# A nanobody against an Acetatifactor leucine-rich repeat protein

Target, a leucine-rich repeat domain-containing protein from uncultured Acetatifactor sp. (possibly one domain of it): MRKRRRKNVSDISALSELSNLTILSLAGNNIHDISDLSGLKNLEVLDVTANAINDPFIEEKLEMLGFKVNYNAISDFSVVLELPNLQDIMWEGNPVEDMSPLETARENGVRINGL

Starting nanobody: QVQLQESGGGLVQAGGSLRLSCAASGNTYSIFYTGWYRQAPGKERELVASIFSFGRTYYADSVKGRFTISRDNAKNTVYLQMNSLKPEDTAVYYCAAEDPGPIFTYTPSHTEFDYWGQGTQVTVSS

The site spans the target's basic N-terminal loop (Arg4 to Val9), a strand and its flanking loops (Asn20 to Asn29), and neighboring positions including Glu44, Val45, Asp88 and Met90. Numbering is sequential along each chain, and residues belong to the binder unless marked as the target's.

All structures and binding outcomes here are computed, not measured. Each variant is compared with the incumbent, the best design so far. Initially that is the starting nanobody, which has no reliably modeled pose.

## 1. p.Phe52Asp and p.Tyr58Phe

These CDR2 residues have no assignable contacts yet. In a word, the predicted result is worse. The pose stays unresolved, so contacts cannot explain the effect of trading a ring for a charge and removing a hydroxyl.

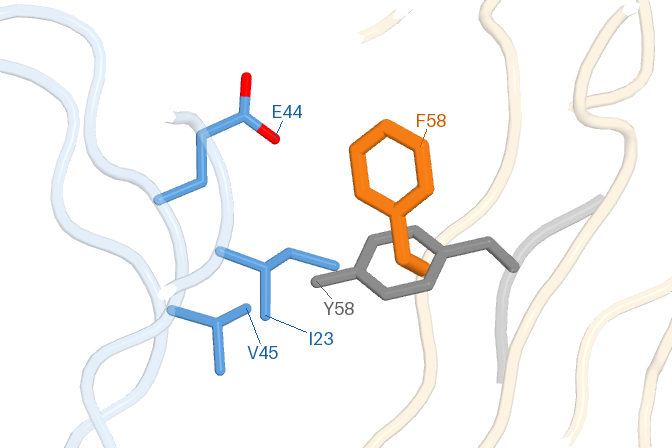
p.Tyr58Phe with target Ile23, Glu44 and Val45, showing the old side chain gray, the new orange and target residues blue. Each close-up shows one of several predicted models, with close polar atoms joined by dashes; some don't hold up in repeat predictions, and the text doesn't count them.

## 2. p.Phe104Tyr, p.Thr105Pro and p.Thr107Ile

The partners of these CDR3 residues are likewise unknown. Predicted binding probably deteriorates. No dependable pose emerges. Proline might restrict the loop unfavorably, but its effect is not isolated.

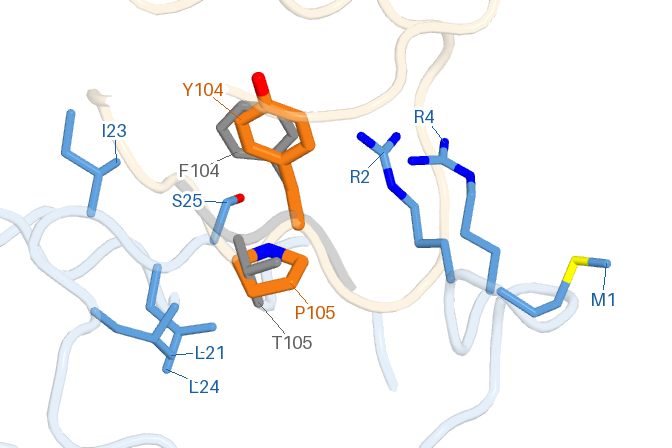
p.Phe104Tyr and p.Thr105Pro with target Leu21, Ile23, Leu24 and Ser25.

## 3. p.Thr28Glu, p.Tyr29Trp and p.Phe32Met

All three sit in CDR1, without established contacts. Per the model, binding moves upward, and this variant becomes the incumbent.

A pose now emerges, in which Met32 grazes target Ser25 while Glu28 and Trp29 make no consistent contact. An acid could complement the target's basic N-terminus, but no single replacement can take the credit.

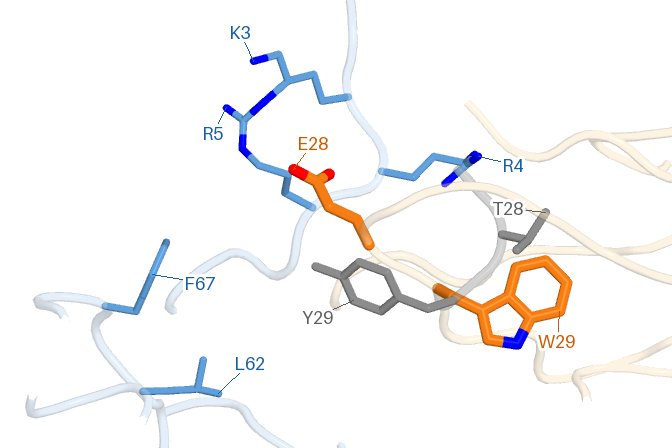
p.Tyr29Trp and p.Thr28Glu with target Lys3, Arg4, Arg5, Leu62 and Phe67.

## 4. p.Pro102Ser and p.Thr105Ile

In CDR3, Pro102 rests on target Val9 and hydrogen-bonds through its backbone to target Asn29. Thr105 lies against target Leu21. The pair is predicted to disfavor complex formation. The pose becomes uncertain, perhaps because serine loosens the loop or isoleucine crowds it.

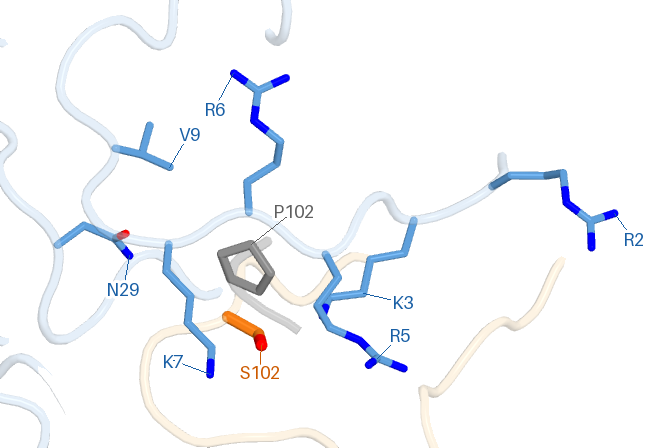
p.Pro102Ser with target Arg6, Lys7, Val9 and Asn29.

## 5. p.Met32Asn

Met32 in CDR1 only brushes target Ser25. With asparagine, the binder is expected to grip the target worse. No reliable pose remains. So light a contact explains little, though a longer, nonpolar side chain may support the loop better.

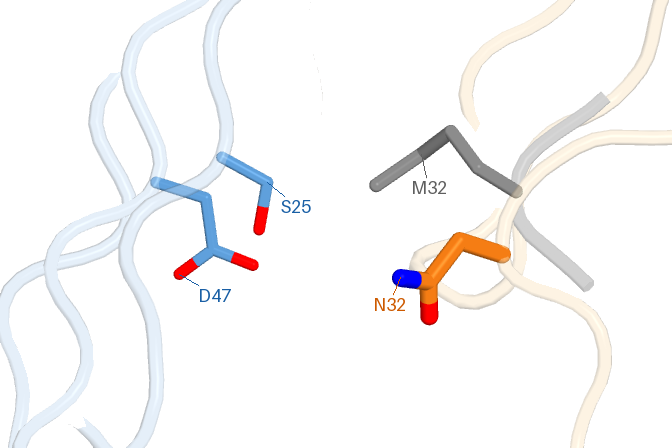
p.Met32Asn with target Ser25 and Asp47.

## 6. p.Glu28Asp, p.Pro102Asp and p.Tyr106Phe

Glu28 has no stable partner, and Pro102 meets target Val9 and Asn29. Tyr106 in CDR3 forms backbone hydrogen bonds with target Thr22 and Ile23 and leans on the latter.

The prediction, in a word, is worse. The pose is unresolved. Phenylalanine can make the same backbone bonds, so losing proline is a plausible, unproven cause.

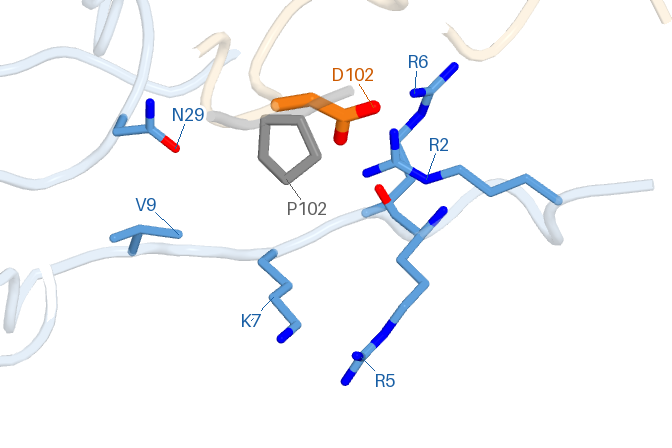
p.Pro102Asp with target Arg5, Arg6, Lys7, Val9 and Asn29.

## 7. p.Phe52Val and p.Pro102Lys

Phe52 covers target Ile23, while Pro102 contacts target Val9 and Asn29. Modeled binding probably deteriorates sharply. The variant has no dependable placement. Valine may leave a packing gap, and lysine sacrifices proline's rigidity while adding positive charge near a basic loop.

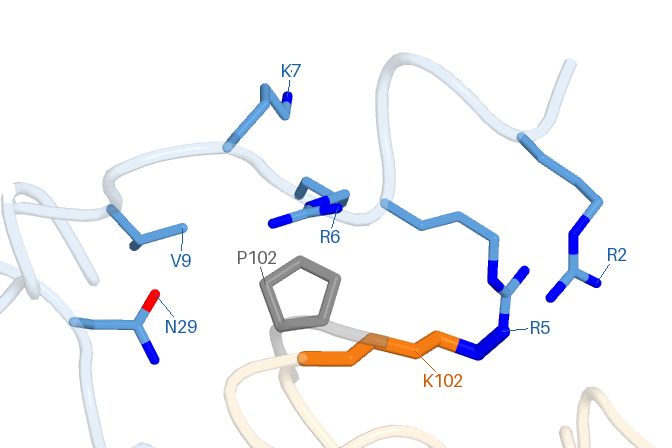
p.Pro102Lys with target Arg5, Arg6, Lys7, Val9 and Asn29.

## 8. p.Glu98Val

Glu98, at the base of CDR3, makes no persistent target contact. Computed binding moves upward, and the new incumbent carries Val98 alongside the CDR1 replacements.

Valine makes no persistent contact either, but the pose shifts. The benefit is presumably indirect, perhaps because a nonpolar, strand-favoring residue seats the loop differently.

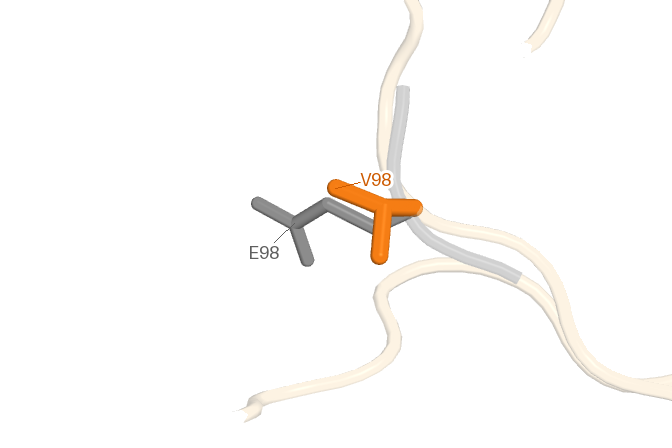
p.Glu98Val, with no target residue close enough to draw.

## 9. p.Ile103Ser and p.Pro108Tyr

In CDR3, Ile103 nestles against target Val9 and Leu26, and Pro108 against target Thr22. The replacements are predicted to strongly disfavor complex formation. No trustworthy pose results. Serine plausibly forfeits hydrophobic packing, while tyrosine adds bulk and removes a backbone constraint.

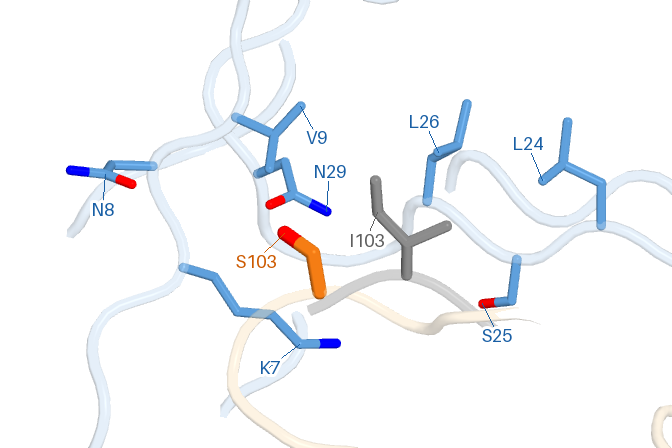
p.Ile103Ser, overlaid on the earlier design's pose, with target Val9, Leu24, Ser25 and Leu26.

## 10. p.Gly101Lys

Gly101 in CDR3 lightly touches target Lys7. With lysine, the binder is predicted to grip far worse. Its placement becomes uncertain. The loop may need glycine's small size or backbone freedom, and the basic target segment could repel lysine.

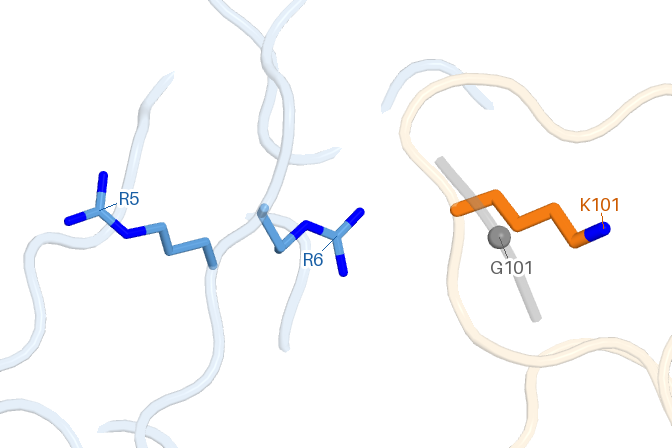
p.Gly101Lys with target Arg5 and Arg6.

## 11. p.Glu28Ala, p.Pro102Glu and p.Thr107Asn

Glu28 now lies against target Arg4 and hydrogen-bonds to the backbone of target Arg5. Pro102 touches target Lys7 and Val9 and keeps its bond to target Asn29. Thr107 rests on target Asn20 and Leu21.

The predicted verdict is far worse, with no reliable pose. Alanine cannot make glutamate's side-chain bond. Neutral, acidic and basic replacements of Pro102 have all accompanied losses, suggesting that its shape matters, although none is tested alone.

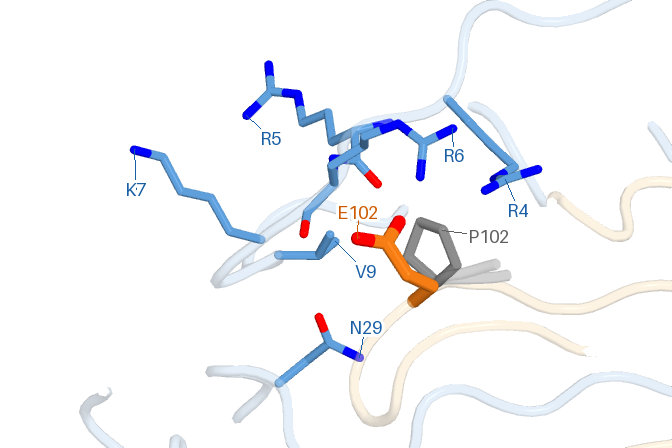
p.Pro102Glu with target Arg5, Arg6, Lys7, Val9 and Asn29.

## 12. p.Ser30Pro and p.Tyr33Arg

Neither CDR1 residue consistently reaches the target. Predicted binding probably improves, and both replacements join the incumbent.

The new residues also lack consistent contacts, but nearby Trp29 gains packing against target Gly28. A reshaped CDR1 may present the tryptophan better, through either replacement or both.

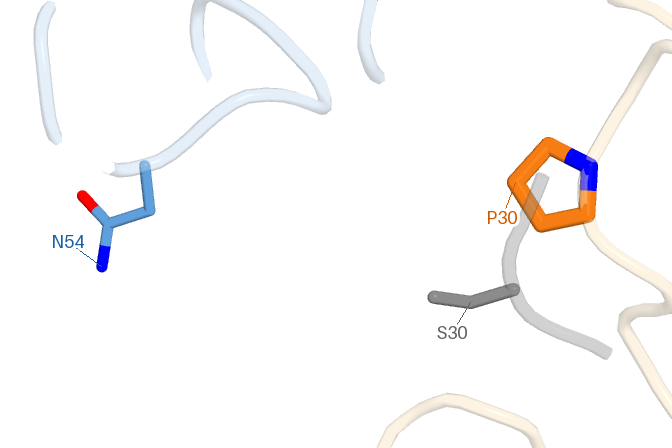
p.Ser30Pro with target Asn54.

## 13. p.Phe104Asp and p.Thr105Leu

Phe104 lies over target Ile23 and Ser25, pairing backbones with the latter. Thr105 touches target Leu21. Per the model, binding moves steeply downward. The pose is no longer dependable. Aspartate probably suits the nonpolar contact poorly, though leucine may contribute.

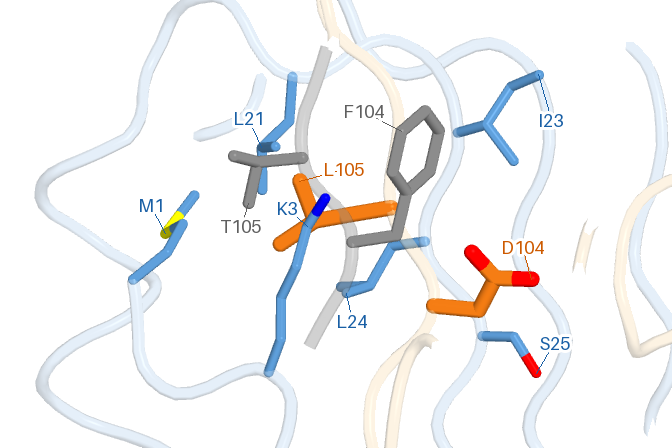
p.Phe104Asp and p.Thr105Leu with target Leu21, Ile23, Leu24 and Ser25.

## 14. p.Gly26Ser, p.Phe54Pro and p.Tyr106Asp

Gly26 in CDR1 has no regular partner. Phe54 in CDR2 spans target Ile23, Val45 and Met90, while Tyr106 bonds along the target strand and contacts target Ile23.

The combination is expected to strongly disfavor complex formation. No pose can be trusted, plausibly because two rings leave the same hydrophobic patch.

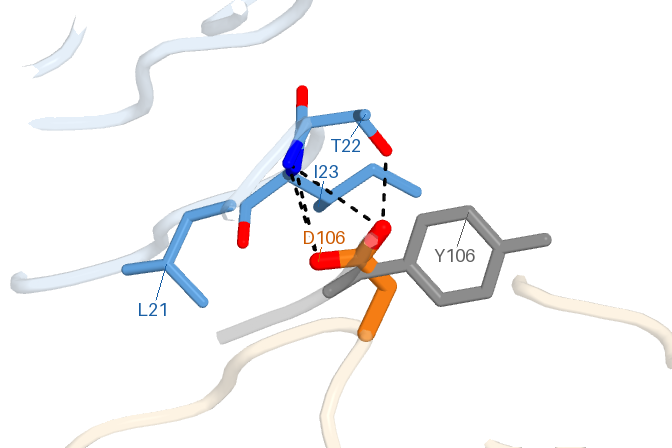
p.Tyr106Asp with target Leu21, Thr22 and Ile23.

## 15. p.Phe52Gln and p.Thr107Trp

Phe52 presses on target Ile23, and Thr107 on target Asn20 and Leu21. The modeled grip is much worse. Contacts cannot be assigned, but glutamine offers less nonpolar surface, and tryptophan may be too large for threonine's place.

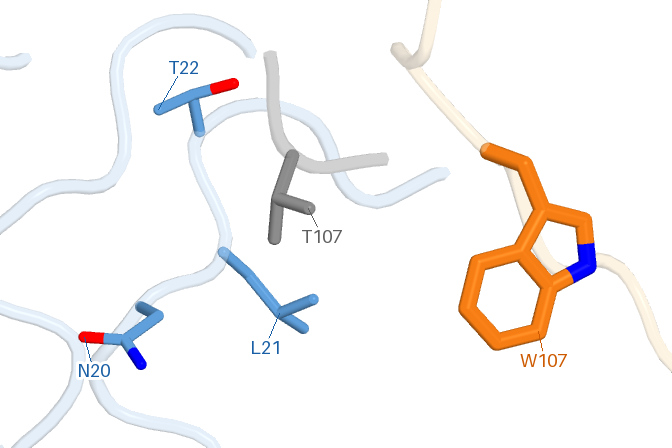
p.Thr107Trp, overlaid on the earlier design's pose, with target Asn20, Leu21 and Thr22.

## 16. p.Phe54Leu and p.Tyr115His

Phe54 covers target Ile23, Val45 and Met90, whereas Tyr115 in CDR3 has no lasting target contact. In short, the prediction is far worse. The pose is unresolved. Leucine, though hydrophobic, may not span the patch as a ring does, but an indirect effect of histidine remains possible.

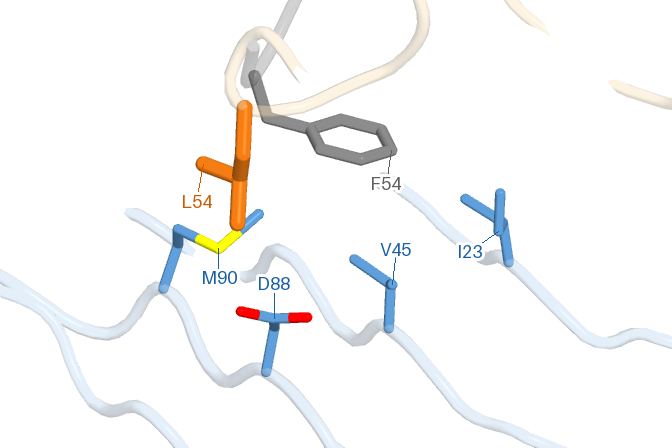
p.Phe54Leu, overlaid on the earlier design's pose, with target Ile23, Val45, Asp88 and Met90.

## 17. p.Phe52Val

The Phe52 ring sits against target Ile23. Predicted binding probably deteriorates severely, and no reliable pose survives. This isolated replacement suggests that hydrophobicity is insufficient without the ring's reach, consistent with the earlier aspartate, valine and glutamine variants.

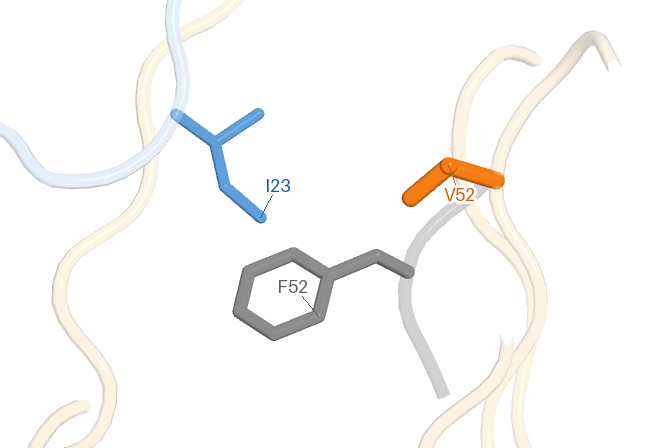
p.Phe52Val with target Ile23.

## The resulting design and what the target wants

The best design is variant 12, carrying p.Thr28Glu, p.Tyr29Trp, p.Ser30Pro, p.Phe32Met, p.Tyr33Arg and p.Glu98Val. It is predicted to bind far better than the start, with moderate confidence in the interface.

Final sequence: QVQLQESGGGLVQAGGSLRLSCAASGNEWPIMRTGWYRQAPGKERELVASIFSFGRTYYADSVKGRFTISRDNAKNTVYLQMNSLKPEDTAVYYCAAVDPGPIFTYTPSHTEFDYWGQGTQVTVSS

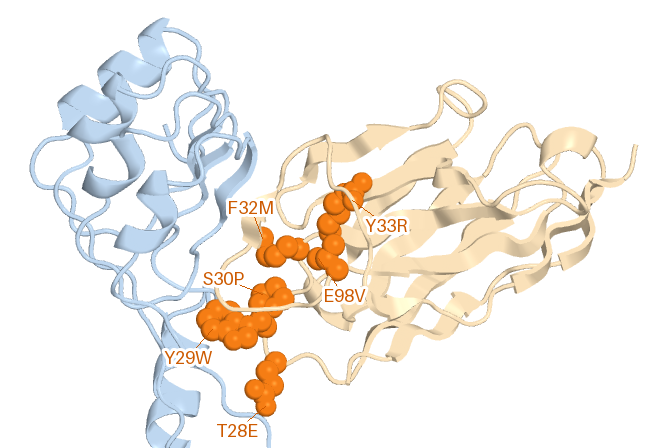
The final complex, with the target pale blue, the binder pale orange and side chains differing from the start as orange spheres.

The predictions favor aromatic cover for target Ile23, supplied by Phe52, Phe54, Phe104 and Tyr106, with Phe54 extending to target Val45 and Met90. Only Phe52 is tested in isolation. They also favor keeping CDR3 from Gly101 to Pro108 intact. Pro102 and Ile103 supply nonpolar packing around target Val9, Phe104 and Tyr106 pair backbones with the target strand, and compact threonines at 105 and 107 meet target Leu21.

At the edges, Glu28 and the broad ring of Trp29 meet the target's basic N-terminal loop. Arg56 in CDR2, never varied, forms salt bridges with target Glu44 and Asp88 and a hydrogen bond with target Gln87, despite the like charge of nearby target Arg111.

The modeled gains come from CDR1 and the base of CDR3, where Val98 is preferred to glutamate. The predictions argue against shrinking the aromatic core or making it polar, placing lysine at 101 or asparagine at 32, and disturbing the CDR3 stretch that follows the target strand.